The target is a small secreted protein from Fusarium.

Target sequence: MHFTNSFVLALATSVGLVSAALPKANEYKSNDCSGDLNYGHHAFDLHMVTMDDTTHSVYQAGTSWYLFDGKTGDGGRCEGEFLGQVSGDTSPCLDLDNTVAGKRIRCLCNPLIGANTNGINSCQYV

Starting nanobody (the binder), numbered sequentially: EVQLQASGGGFVQPGGSLRLSCAASGSTSSTNDVGWFRQAPGKEREFVSAIWDFGGGISYYADSVKGRFTISRDNSKNTVYLQMNSLRAEDTATYYCAPAEALFRKNGYDYWGQGTQVTVSS

The two are predicted to dock like this:
């Protein structure tokens, strides 16, 4: 009952599948999310995920992710050029090397974390 | 899931122009991001252009179409356009529109709508 009241309006905005999914960004060395997990990230407050050069795909879910070609460092913030945005769905694997202009995705940003309450999300001003 | 429909294809001579339309239905948001893709017979589907609502709007183009094609969005009509100028025989293909995120899917995007045929021939 608690979640149904909390999500009357949120269900229309579709943040989180069925309103219970947690943000996920699991890193793989392959380009197709196959093989062993490289690094796992799955938490309600998952904000920015920086990837080193050993990661070539990410299984993402639970939120929309802004995609960037740069990072301030491992475990840091997204920076550089915006490369696109994806949302979680039934086909969540991202190939980090299959982008426009030959640019590699190096950072994912969850716009729902760190946003100010006036509607300006932290990913729009990277 | 947003349902996208491409239209506006046809026959055109080399050097000519054509404008394709992609209409989204079931969405009330101005933040829908759209990509154009094309597939010629016997070839794999390839990225053509995409537009995202970031920083007031940003567009990307495949190298093969830069300078000749322009993607644009009319939010009042919830429609994305692909203006194709200086058309060449190698632009002949079925053109599809889809959510722009289809660009990033390794296993492919499975919900391609009807395409629109563009044929460039003298």
């Amino acid at each position: 009952m608690h979640f149904t009241n909390s999500f009357v309006l949120a269900l229309a905005t579709s943040v989180g599948l069925v309103s219970a999914a947690l943000p996920k960004a699991n890193e793989y060395k392959s380009n197709d999310c196959s093989g062993d997990l490289n690094y796992g990230h799955h938490a309600f407050d998952l904000h920015m995920v920086t990837m080193d050069d050993t990661t070539h795909s990410v299984y993402q879910a639970g939120t929309s992710w802004y995609l960037f070609d740069g990072k301030t460092g491992d475990g840091g913030r997204c920076e550089g050029e915006f490369l696109g945005q994806v949302s979680g769905d039934t086909s969540p694997c991202l190939d980090l090397d299959n982008t426009v202009a030959g640019k590699r995705i190096r950072c994912l940003c969850n716009p729902l974390i760190g946003a100010n309450t006036n509607g300006i999300n932290s990913c729009q001003y990277v | 899931e947003v349902q996208l429909q491409a239209s506006g294809g046809g026959f055109v001579q080399p050097g000519g122009s054509l404008r394709l339309s992609c209409a989204a239905s079931g969405s009330t948001s101005s933040t829908n991001d759209v990509g154009w893709f094309r597939q010629a017979p016997g070839k794999e589907r390839e990225f053509v252009s995409a537009i995202w609502d970031f920083g007031g709007g940003i567009s990307y183009y495949a190298d093969s179409v830069k300078g000749r094609f322009t993607i644009s969005r009319d939010n009042s009509k919830n429609t994305v356009y692909l203006q194709m100028n200086s058309l060449r025989a190698e632009d002949t293909a079925t053109y599809y529109c889809a959510p722009a995120e289809a660009l990033f899917r390794k296993n492919g995007y499975d919900y391609w709508g009807q395409g629109t045929q563009v044929t460039v021939s003298s």

All structures and outcomes here come from computation, with no affinity measured.

## Step 1: G55S and L103R

Binder G55, in CDR2, grazes target Q124. L103, in CDR3, rests on target V100 and hydrogen-bonds through its backbone to target N98. Relative to the starting design, our first reference, the pair seems to strongly disfavor complex formation. No reliable pose emerges. A charge beside the nonpolar V100 may be costly, but the substitutions cannot be separated.

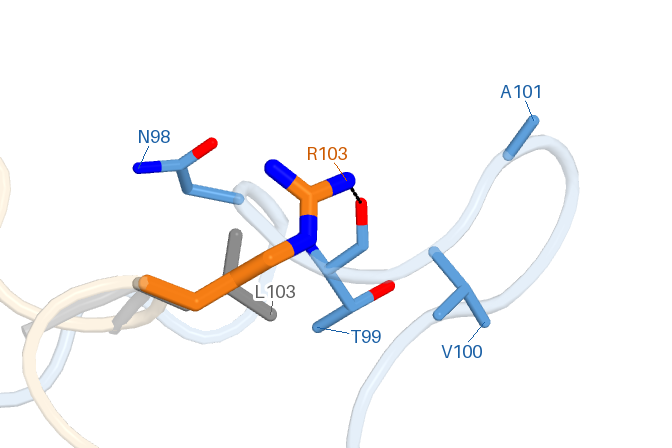
L103R near target N98 and V100, with the old side chain gray, the new one orange and target residues blue. Each close-up shows one of several predicted models, with close polar atoms joined by dashes; the discussion ignores those that don't recur across predictions.

## Step 2: F54L and F104Y

Binder F54 (CDR2) lies against target Y66, F68 and F82, while F104 (CDR3) sits among target L67, G84, V86, T99 and I105. Predicted binding suffers badly, and the binder cannot be placed with confidence. Leucine gives up a ring in an aromatic cluster and tyrosine brings a hydroxyl to a mostly nonpolar patch, so either could be responsible.

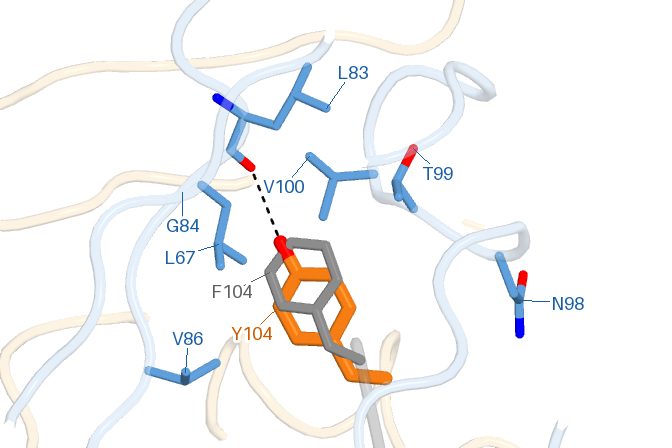
F104Y with target L67, G84, V86 and T99.

## Step 3: W52Y, F54K, E101N and R105K

In the binder's CDR2, W52 covers target F82, G84 and Q85, next to F54 in the aromatic cluster. In CDR3, E101 touches target V86 and hydrogen-bonds to the S87 backbone, and R105 leans on target S91. The computed verdict is greatly reduced binding, again with no dependable pose. Lysine among aromatic rings is one plausible cause of several.

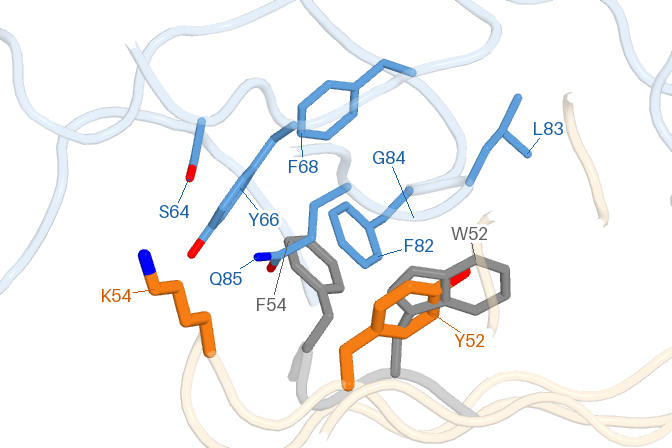
W52Y and F54K with target Y66, F68, F82 and Q85.

## Step 4: D33N and G55R

Binder D33 (CDR1) only brushes target Q85, as G55 does target Q124. Modelled binding is greatly enhanced, and this design becomes the reference. N33 stays marginal, but R55 hydrogen-bonds to target Q124 through its own backbone and also bonds to the backbones of Q124 and V126. Binder Y60 loses its bond to target E81, and F104 its contact with target I105. V126 ends the target chain, where a carboxylate could attract arginine, though removing the charge of D33 may also contribute.

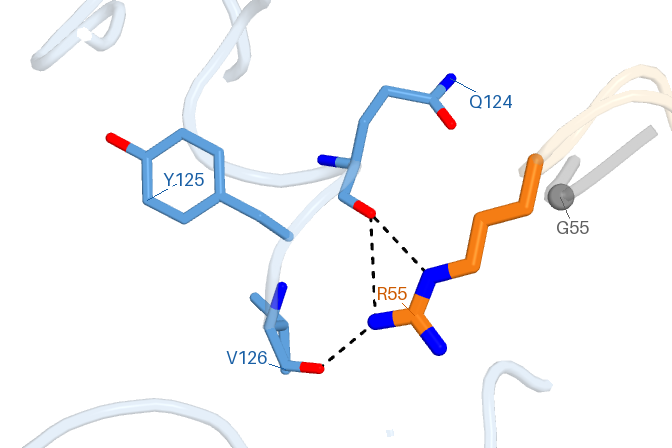
G55R beside target Q124, Y125 and V126.

## Step 5: L103V and G108N

Binder L103 rests on target V100, and G108 (CDR3) has no stable partner. These substitutions seem to leave complex formation essentially unaffected, so the reference stays. V103 still reaches V100 and N108 just skims target S91, suggesting that a smaller aliphatic residue suffices at 103.

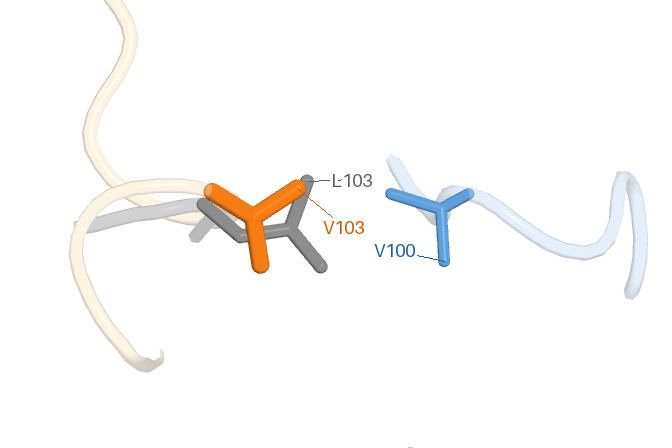
L103V beside target V100.

## Step 6: R55Y

Binder R55 holds target Q124 and V126 by hydrogen bonds. With tyrosine in its place, predicted binding suffers severely. Y55 merely leans on Q124, and new contacts from binder F104 to target I105 and binder R105 to target V86 do not compensate. The lost bonds and positive charge probably explain the drop.

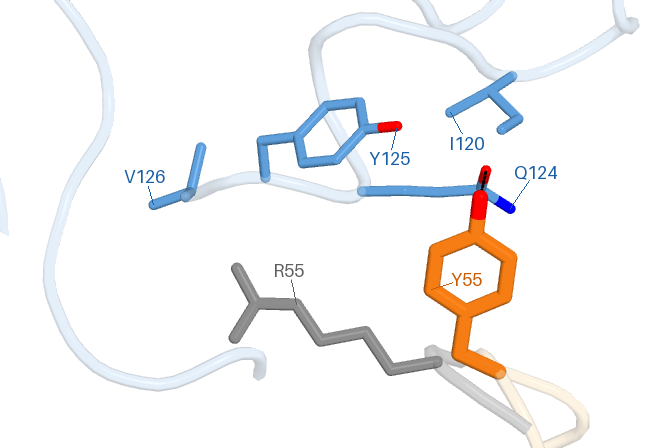
R55Y with target I120, Q124, Y125 and V126.

## Step 7: N33F, F54Y, F104Q and G108E

Binder N33 grazes target Q85, and G108 has no steady partner. F54 contacts the target's aromatic cluster and Q124, while F104 contacts target L67, G84, V86, L94 and T99. The verdict is a large fall in expected binding, without a trustworthy pose. Polar glutamine looks ill suited to the patch under 104, but it is not tested alone.

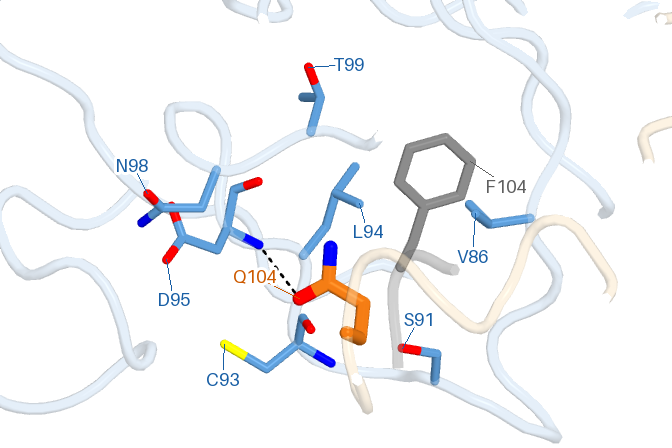
F104Q with target V86, L94 and T99.

## Step 8: R55K

Lysine replaces the binder arginine that bonds to target Q124 and V126. Modelled binding is about the same, and the reference keeps R55. K55 retains the bond from its own backbone to Q124 and the bond to the V126 backbone. A long, positively charged side chain appears to matter more than arginine's particular head group.

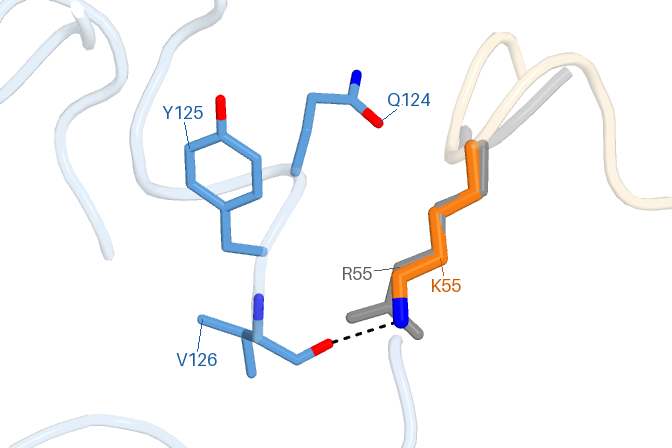
R55K beside target Q124, Y125 and V126.

## Step 9: R55G and G108F

Binder R55, bonded to target Q124 and V126, reverts to glycine, and the uninvolved G108 gains a ring. Compared with the reference, this seems to disfavor complex formation. G55 keeps its backbone bond to Q124 but loses V126, and F108 finds no lasting contact. The missing side chain at 55 is the likelier cause.

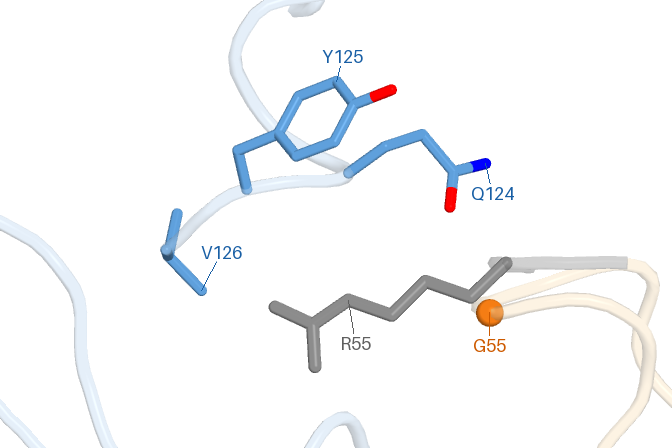
R55G beside target Q124, Y125 and V126.

## Step 10: R55L and R105Y

Binder R55 bonds to target Q124 and V126, while R105 touches target S91 and bonds to the S87 and S91 backbones. Predicted binding suffers. Y105 keeps those backbone bonds, adds one to target Q60 and packs against target V86 and C93, but L55 only rests on Q124. The loss at 55 may outweigh these additions and the other contacts gained, including binder N33's bond to target Q85.

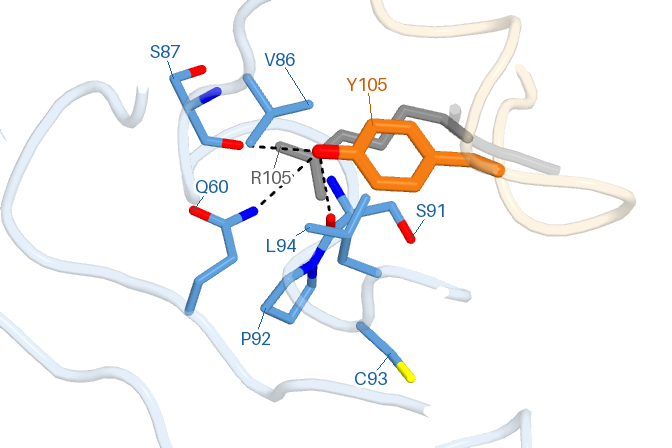
R105Y with target Q60, V86, S87, S91 and C93.

## Step 11: G108Y

Binder G108 makes no steady contact with the target. The computed verdict on tyrosine here is essentially unchanged binding, so the reference stands. Y108 finds no partner either, which suggests that this pose leaves room for a ring without rewarding it.

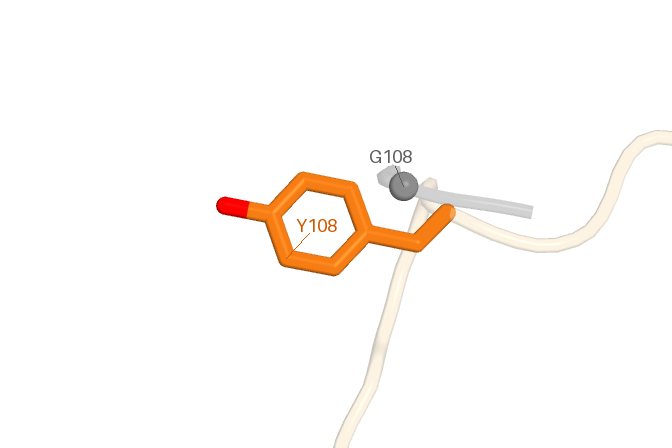
G108Y, with the old binder laid onto the new pose and no target residue close enough to draw.

## Step 12: D53E, L103V, R105F and G108N

Binder D53 (CDR2) brushes target Q124, L103 rests on target V100, R105 bonds to target S87 and S91, and G108 is free. Modelled binding is enhanced, and all four substitutions enter the reference.

The pose shifts. F105 settles on target L67, G84, V86 and L94, displacing binder F104 from most of that patch. N108 packs on target T90 and forms a backbone bond with it, binder E101 gains contacts with target S87, T90 and S91, and E53 and V103 lose touch with the target. Since L103V and G108N were neutral together earlier, the nonpolar ring at 105 is a plausible contributor, though it is not isolated.

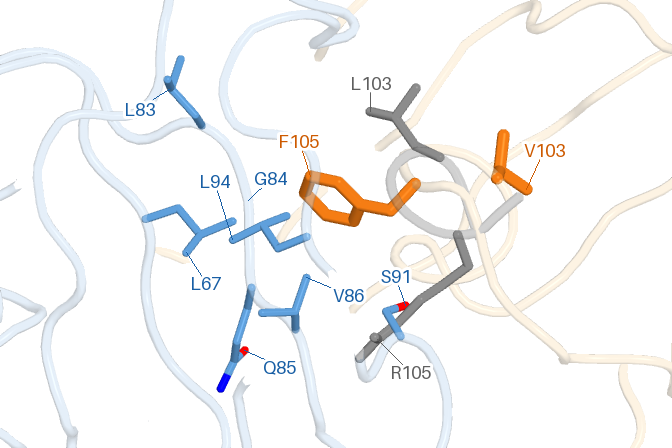
R105F and L103V with target L67, G84, V86 and L94.

## Step 13: F54Y, F104I, F105Y and N107W

Binder F54 sits against the target's aromatic cluster, C123 and Q124. F104 now touches target V100, F105 fills the nonpolar patch, and N107 (CDR3) rests on target T90 and S91. This set seems to strongly disfavor complex formation.

In a shifted pose, Y54 adds a bond to the target V126 backbone, I104 touches target G84 and V86, and Y105 bonds to target Q60 and S91. W107 has no steady partner, and binder E101 lets go of target S87 and T90. Neither 104 nor 105 covers target L67 or L94, which may cost more than the new bonds return.

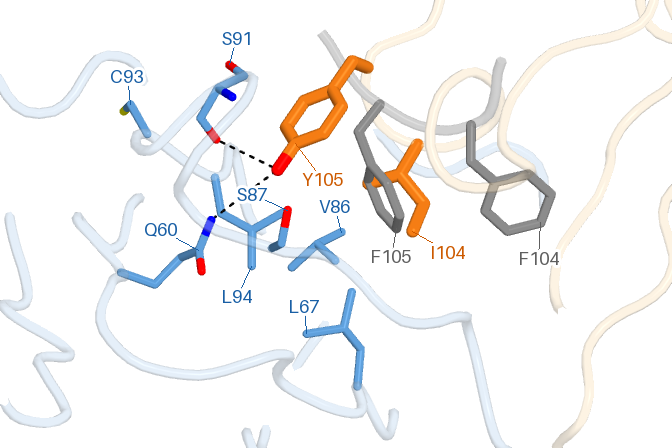
F105Y and F104I with target Q60, L67, V86, S91 and L94.

## Step 14: Y109D

Binder Y109 (CDR3) makes only glancing contact with target T90. Predicted binding improves with aspartate, giving a new reference. D109 itself has no stable contact, but the pose shifts again: binder N33 bonds to target Q85, V103 returns to target V100 and F104 to target L67, while E101 gives up contacts with target S87 and T90. The effect is probably indirect, perhaps through the shape of CDR3.

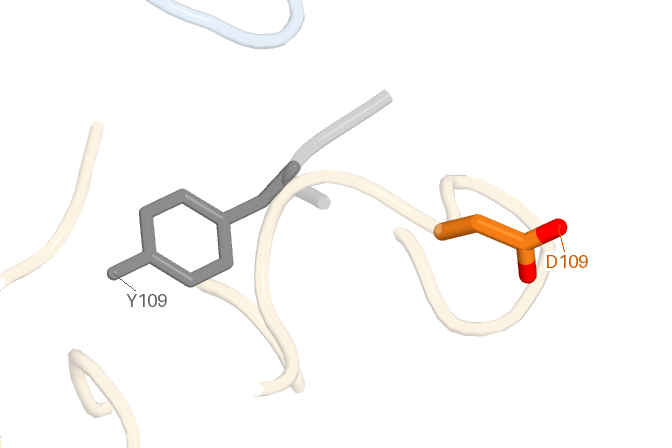
Y109D, with the old binder laid onto the new pose and no target residue within drawing range.

## Step 15: F105W

Binder F105 lies on target V86, S91 and L94. The verdict on tryptophan is reduced predicted binding, so the reference holds. W105 contacts target T90 and S91 but leaves V86 and L94. Binder K106 gains a salt bridge to target D95, while binder N33 loses its bond to target Q85, and N108 and Y111 lose theirs to target S91. The larger ring probably fits the nonpolar patch poorly.

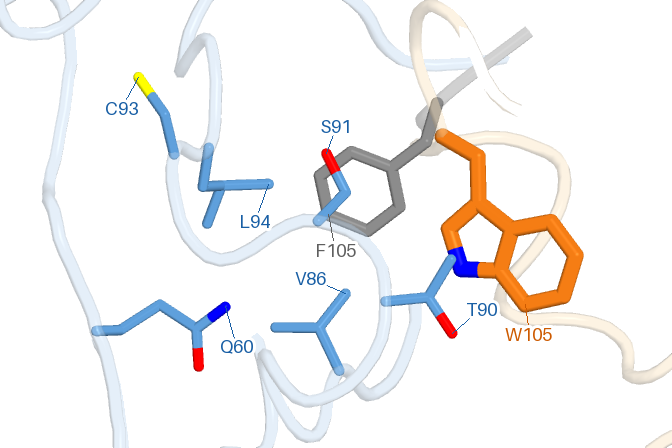
F105W with target V86, T90, S91 and L94.

## What the target wants

The best design comes from step 14 and carries D33N, D53E, G55R, L103V, R105F, G108N and Y109D. It is predicted to bind far better than the start, with a confidently modelled interface.

Final sequence: EVQLQASGGGFVQPGGSLRLSCAASGSTSSTNNVGWFRQAPGKEREFVSAIWEFRGGISYYADSVKGRFTISRDNSKNTVYLQMNSLRAEDTATYYCAPAEAVFFKNNDDYWGQGTQVTVSS

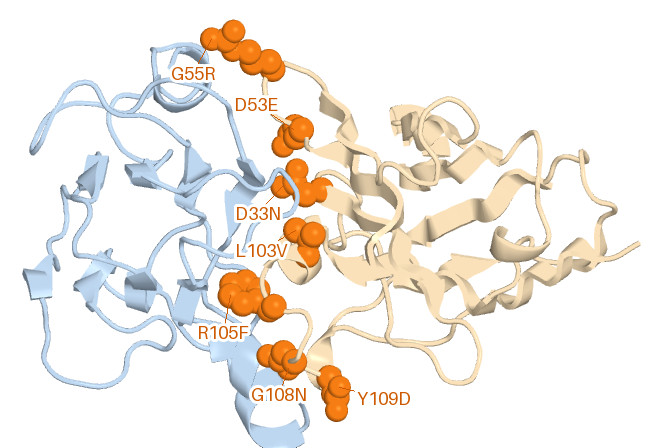
The final complex, with the target pale blue, the binder pale orange and side chains that differ from the start as orange spheres.

The predictions favor a long, positive side chain at binder 55, arginine or lysine, facing target Q124 and V126. They also favor aromatic cover from binder W52 and F54 over the target surface around Y66, F68 and F82, and phenylalanines at binder 104 and 105 on the patch formed by target L67, G84, V86 and L94. The evidence for 52, 54 and 104 comes only from contacts and combined substitutions.

Binder F47 and leucine or valine at 103 suit target V100. Polar residues line the edges, with binder N33 bonding to target Q85, E101 to target S87, and N108 and Y111 to target S91. Aspartate is preferred to tyrosine at binder 109, despite making no steady contact.

The predictions argue against tyrosine at binder 55 and tryptophan at 105. Less directly, they discourage glycine or leucine at 55 and any replacement tried for the rings at 54 and 104.